# Point mutations in a nanobody against a cyanobacterial transposase

The target is a transposase IS204/IS1001/IS1096/IS1165 DDE domain-containing protein from Cyanobacteriota.

Target sequence: MKLGSSSRNFQSSAIASKKVSWGAVKRLSTDEISMRKGHQDFVTVVSDIDQSQLIEVIDSHEQQGIMEILMQQPIEVREQVSEVSVDMWGGFPKVIQEVFPNAIVVYDRFHMMKYVNEELNKIRIQSNIKGKGSRFIVLRNGVDLKEEERIKLATVLSQSKRLKLAYELKEEFREIFESHHSVEEGKKSLLEWIKKAQPIYSDTLTMLRNHIDGICNYFLNRTTSGVMEGINNRLKVIKRQAYGFVNFDNFRARLLACFSN

Starting nanobody (numbered sequentially, not by an antibody scheme): QVQLVESGGGLVQPGGSLRLSCAASGRDVSIFSSSWLAWFRQAPGQGLEAVATIDPDGSRGYYADSVKGRFTISRDNSKNTLYLQMNSLRAEDTAVYYCAALNSRRRTPDYWGQGTLVTVSS

All structures and binding changes here come from computation rather than measurement.

## Trial 1: R107D

R107, in the nanobody's CDR3, forms a salt bridge with target E147 and rests against target R150 despite their shared charge. With aspartate here, predicted affinity is much lower. The variant has no reliable pose. The likely trouble is that a short acid replaces the partner of E147 with a charge that repels it.

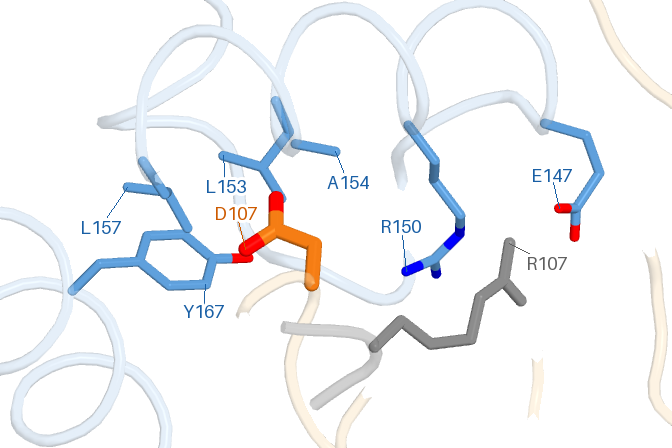
R107D overlaid on the earlier pose near target E147 and R150, with the old side chain gray, the new one orange and target residues blue. Here and below, any dashes link polar atoms that lie close in one sampled model; the text goes by what most predictions agree on, which may be fewer bonds.

## Trial 2: T108E

T108 in CDR3 sits against target Y167 and E168 and hydrogen-bonds to the latter. The calculation strongly disfavors glutamate and cannot place the variant with confidence. A longer, negative side chain probably fits poorly beside the acidic E168.

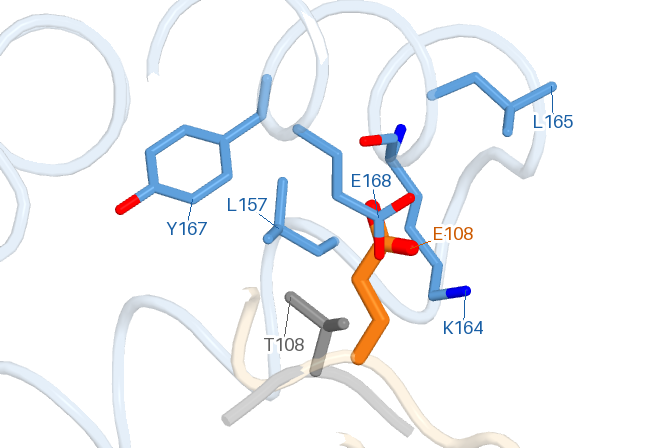
T108E superimposed on the earlier pose, with target K164, Y167 and E168.

## Trial 3: R107V

This mutation puts valine in place of the CDR3 arginine that pairs with target E147. The modelled interaction gets much weaker, and no dependable binding mode emerges. Valine is short and nonpolar, so removing the salt bridge and the long side chain seems costly even without a charge reversal.

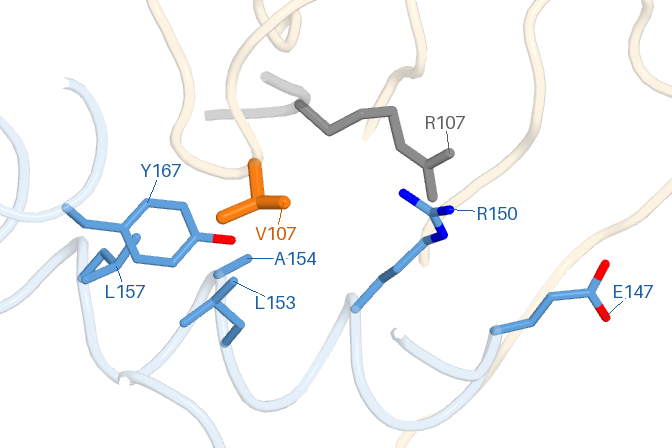
R107V with target E147, R150 and nearby helix residues.

## Trial 4: R107K

Lysine replaces the same arginine, next to target E147 and R150. The variant is predicted to bind far more weakly. Its placement is uncertain, but positive charge alone is apparently insufficient. Arginine's flat guanidinium group may matter because it can both hydrogen-bond to a carboxylate and stack against another arginine.

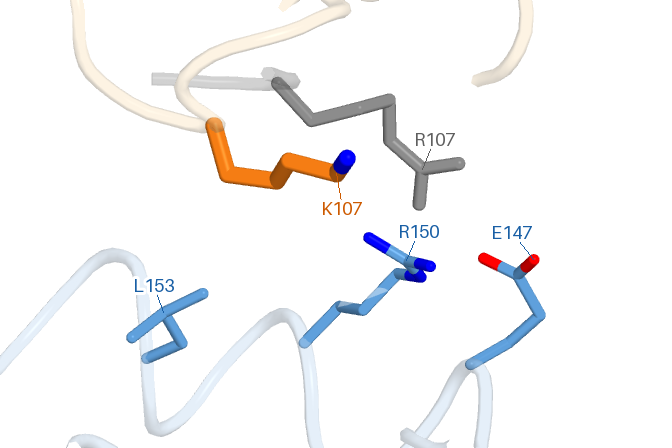
R107K laid onto the earlier pose beside target E147, R150 and L153.

## Trial 5: W36N

W36 in CDR1 only grazes target E147. Changing it to asparagine lowers predicted affinity sharply and leaves no trustworthy pose. So marginal a contact does not explain the loss. The large ring may instead support the nanobody's own binding loops.

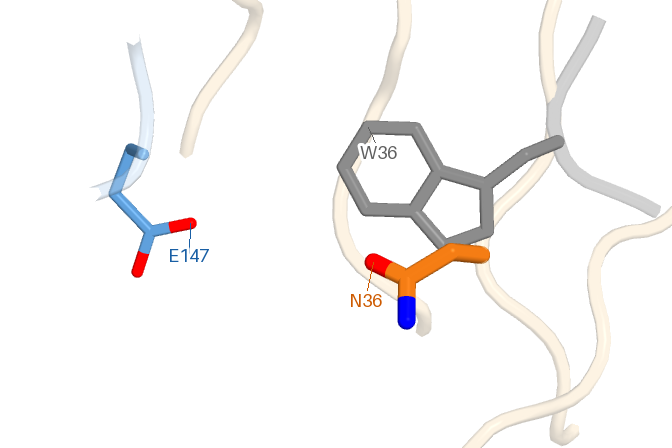
W36N shown with target E147.

## Trial 6: P109V

P109 in CDR3 lies against target K164 and hydrogen-bonds to it through the backbone. Valine is heavily disfavored by the calculation, with no well-defined complex. Since valine also has a backbone carbonyl, the missing ingredient may be proline's ring, which restricts the shape of the loop.

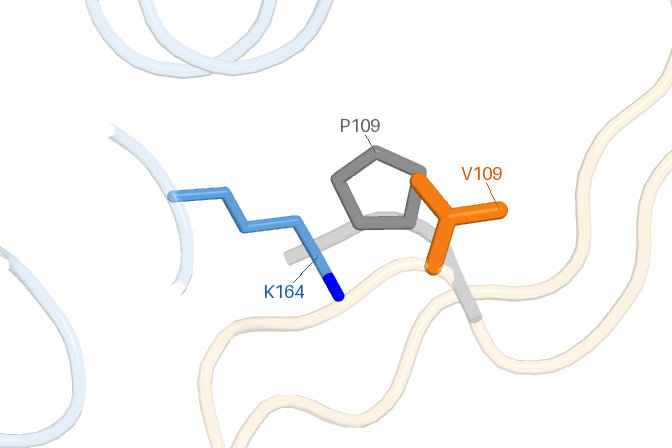
P109V overlaid on the earlier pose next to target K164.

## Trial 7: S34R

S34 in CDR1 makes no consistent contact with the target. With arginine in its place, the nanobody is predicted to bind more tightly, and this variant replaces the start as the running best. R34 has no steady partner either, so the contacts do not explain the gain. An indirect effect on loop shape or electrostatics is possible.

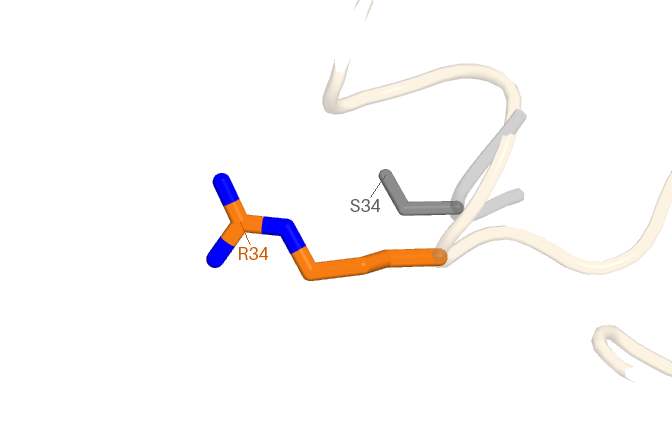
S34R, with no target residue near enough to be drawn.

## Trial 8: R107Y

On the S34R background, tyrosine replaces the CDR3 arginine that contacts target E147 and R150. Predicted affinity is lower than for the running best. Y107 still leans on R150, but the salt bridge to E147 is gone. A flat ring plausibly imitates arginine's packing while supplying none of its charge.

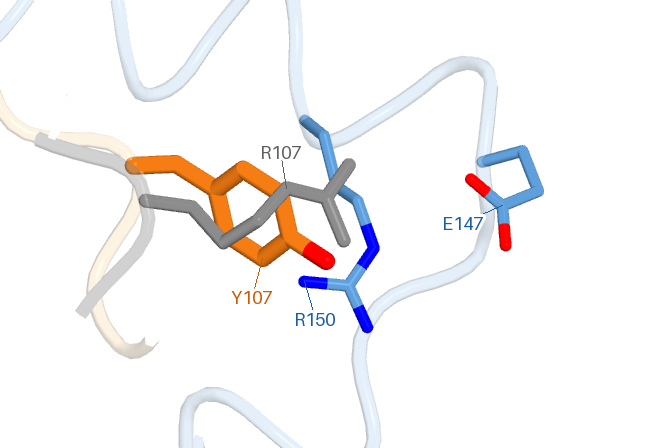
R107Y beside target E147 and R150.

## Trial 9: R107N

Here binder R107, the salt-bridge partner of target E147, becomes asparagine. The modelled interaction weakens greatly, and the nanobody cannot be positioned reliably. A small neutral amide probably provides neither the ion pair with E147 nor the broad surface against target R150 that tyrosine retains.

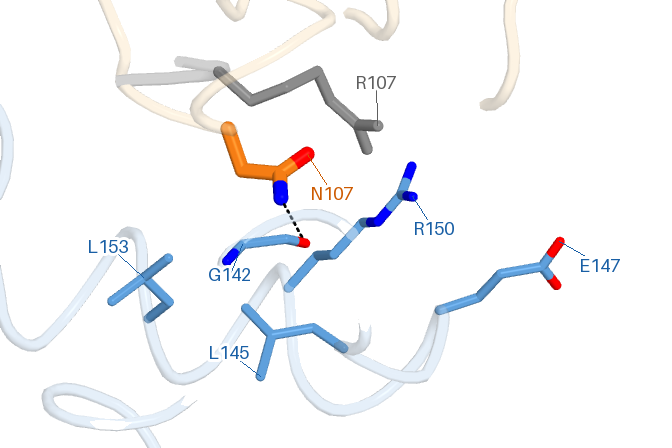
R107N among target L145, E147, R150 and L153.

## Trial 10: P109H

Histidine takes the place of the CDR3 proline that touches target K164. This variant is predicted to bind much more weakly than the running best. There is no dependable pose to inspect, but as with valine, a freer backbone may no longer line up with K164.

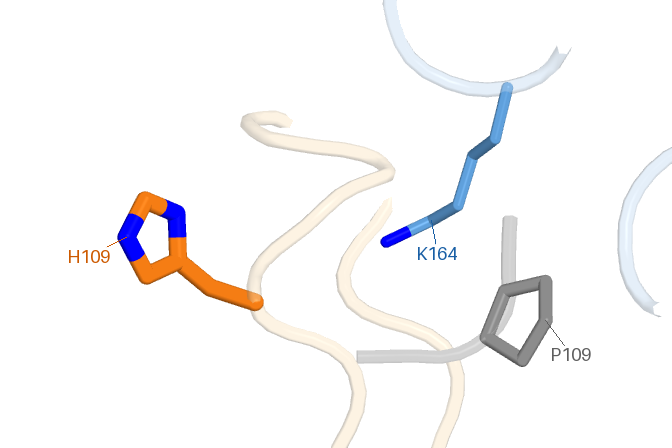
P109H superimposed on the earlier pose, with target K164.

## Trial 11: R105Y

R105 in CDR3 forms a salt bridge with target E175. Mutating it to tyrosine gives a far lower predicted affinity and an uncertain binding geometry. A neutral ring cannot make that ion pair, which likely helps secure this part of the loop.

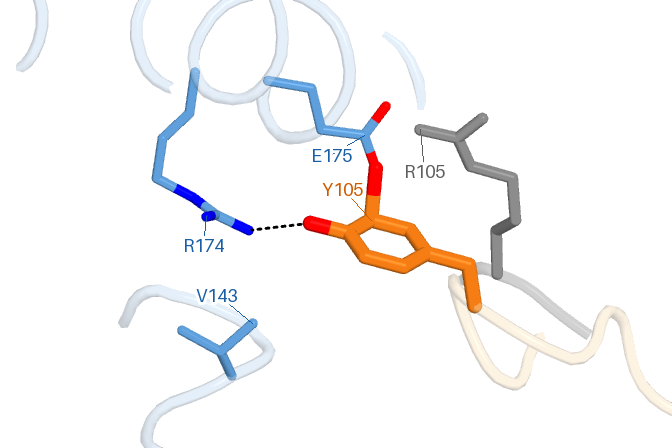
R105Y with target V143, R174 and E175.

## Trial 12: T108R

In the running best, binder T108 touches target K164, Y167 and E168 and keeps its hydrogen bond to E168. Arginine here is strongly disfavored by the calculation, and no convincing pose results. Because glutamate fares similarly with the opposite charge, size looks like the shared problem.

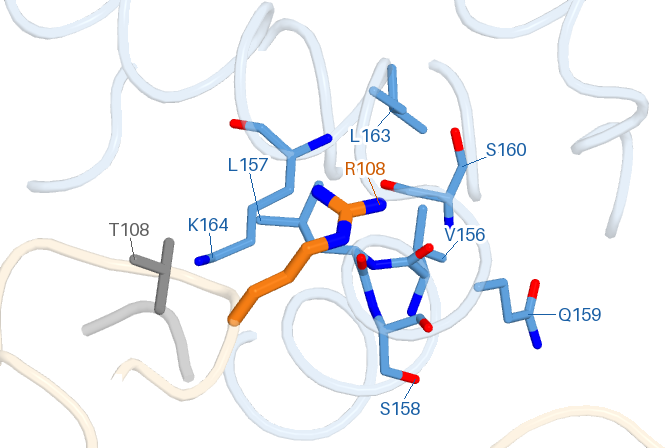
T108R laid onto the earlier pose near target L157, S158 and K164.

## Trial 13: P109L

This mutation exchanges binder P109, which rests on target K164, for leucine. The modelled interaction becomes far weaker, with no reliable arrangement of the two chains. A hydrophobic side chain apparently cannot stand in for proline's backbone constraint.

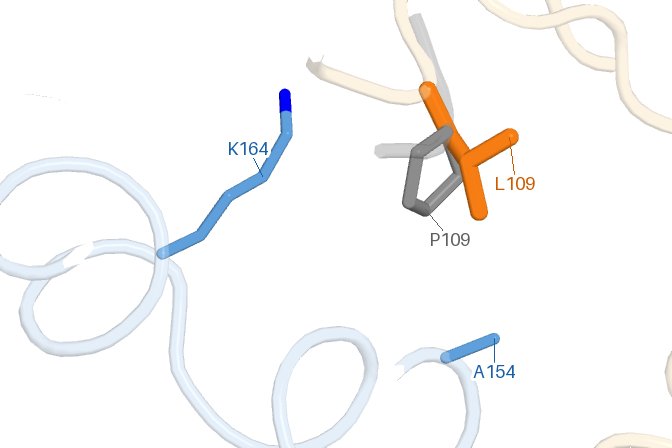
P109L overlaid on the earlier pose, with target A154 and K164.

## Trial 14: P109M

Methionine replaces the same proline, whose backbone hydrogen-bonds to target K164. Predicted affinity falls steeply, and the complex is poorly defined. Branched, aromatic and flexible replacements all behave alike, which points toward a need for proline's geometry.

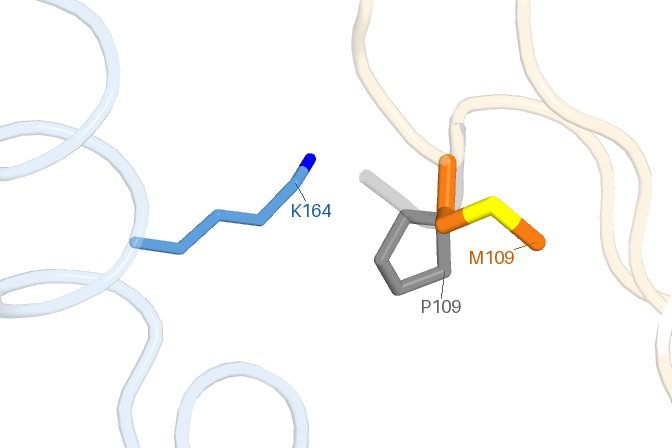
P109M placed on the earlier pose beside target K164.

## Trial 15: R106Y

R106 in CDR3 lies along target E168, E171 and E172 and forms a salt bridge with E175. With tyrosine here, the nanobody is predicted to bind much more tightly, so the running best now carries S34R and R106Y.

Y106 touches the same glutamates along the helix but gives up the salt bridge. Glutamate has nonpolar methylene groups beneath its charged tip, and a rigid ring may cover these better than a flexible arginine does. Binder R105 still pairs with E175, which may make the charge at 106 expendable.

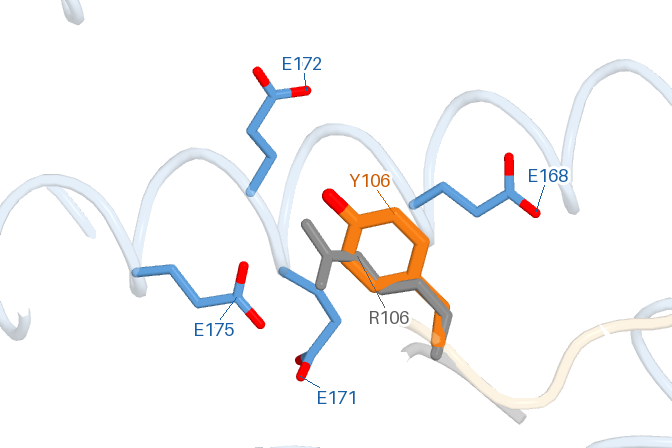
R106Y with target E168, E171, E172 and E175.

## Trial 16: D55N

D55 in CDR2 has no persistent contact with the target. Asparagine leaves predicted affinity essentially unchanged, and the running best keeps its aspartate. N55 finds no steady partner either, suggesting that this charge matters little to the interface.

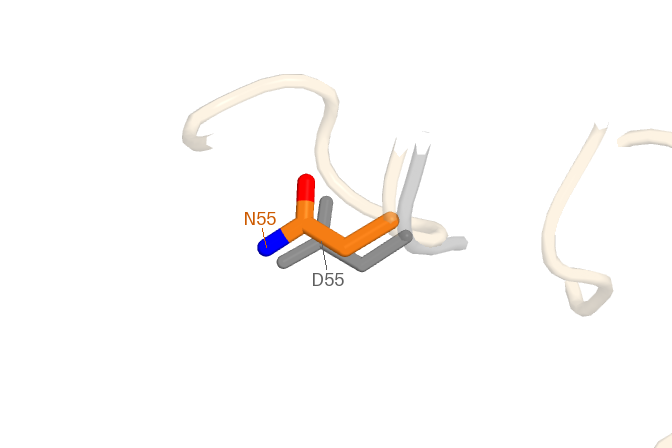
D55N, with no target residue close enough to show.

## Trial 17: T108Q

Binder T108 now nestles against target L157, K164, Y167 and E168, still hydrogen-bonded to E168. The modelled interaction gets weaker with glutamine, so the mutation is not kept.

Q108 retains L157 and K164 but loses Y167 and E168, including the hydrogen bond. Other contacts shift too. The backbone hydrogen bond of binder L48 moves from target Q159 to S158, and binder T53 leaves target I151. Binder Y106 gains a hydrogen bond to the backbone of target E168 but loses touch with E172. The longer side chain seems to nudge the wider interface, consistent with a site sized for threonine.

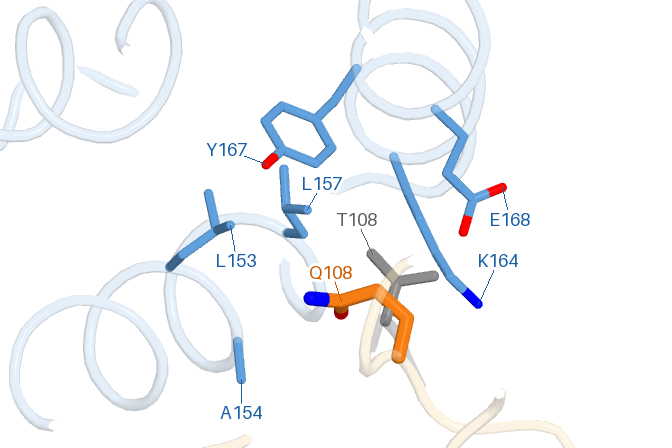
T108Q among target L157, K164, Y167 and E168.

## The overall best design

The best design of the series combines S34R and R106Y, and its predicted affinity is much higher than that of the start. Confidence in its modelled interface is moderate.

Final sequence: QVQLVESGGGLVQPGGSLRLSCAASGRDVSIFSRSWLAWFRQAPGQGLEAVATIDPDGSRGYYADSVKGRFTISRDNSKNTLYLQMNSLRAEDTAVYYCAALNSRYRTPDYWGQGTLVTVSS

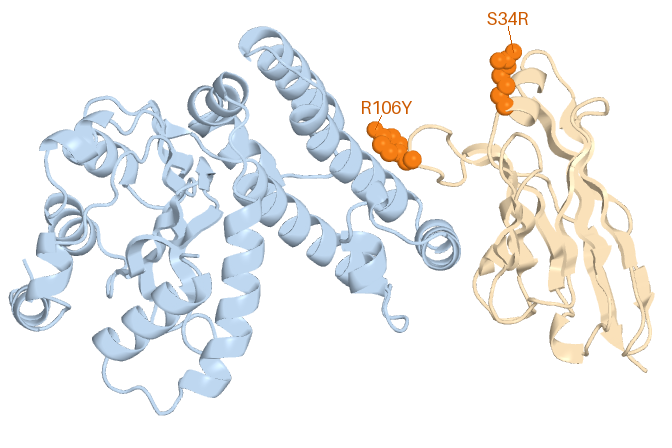
The whole final complex, with the target pale blue, the nanobody pale orange and the S34R and R106Y side chains as orange spheres.

## What this target wants from a binder

The predictions favor a CDR3 that meets this helical, glutamate-rich surface with charge in specific places. Binder R105 pairs with target E175, and binder R107 pairs with target E147 while lying against R150. Between them, tyrosine is preferred to arginine at 106, even though its target neighbors are acidic. The loop continues with a small hydrogen-bonding threonine at 108 and a proline at 109. Binder D110 adds a salt bridge to target K164, although it also sits near the like-charged E168 and no trial varies it.

Outside CDR3, framework residues F40, L48, A50 and W112 cover the target patch of A154, T155, S158 and Q159, while CDR2 residues T53 and Y62 meet target I151, with Y62 also touching E147. These contacts are likewise untested by mutation. In CDR1, the calculation favors arginine at 34 and keeping tryptophan at 36, despite little or no direct contact.

The changes to avoid, by these predictions, are longer side chains at 108, loss of proline at 109, tyrosine at 105, and replacement of R107, even by lysine.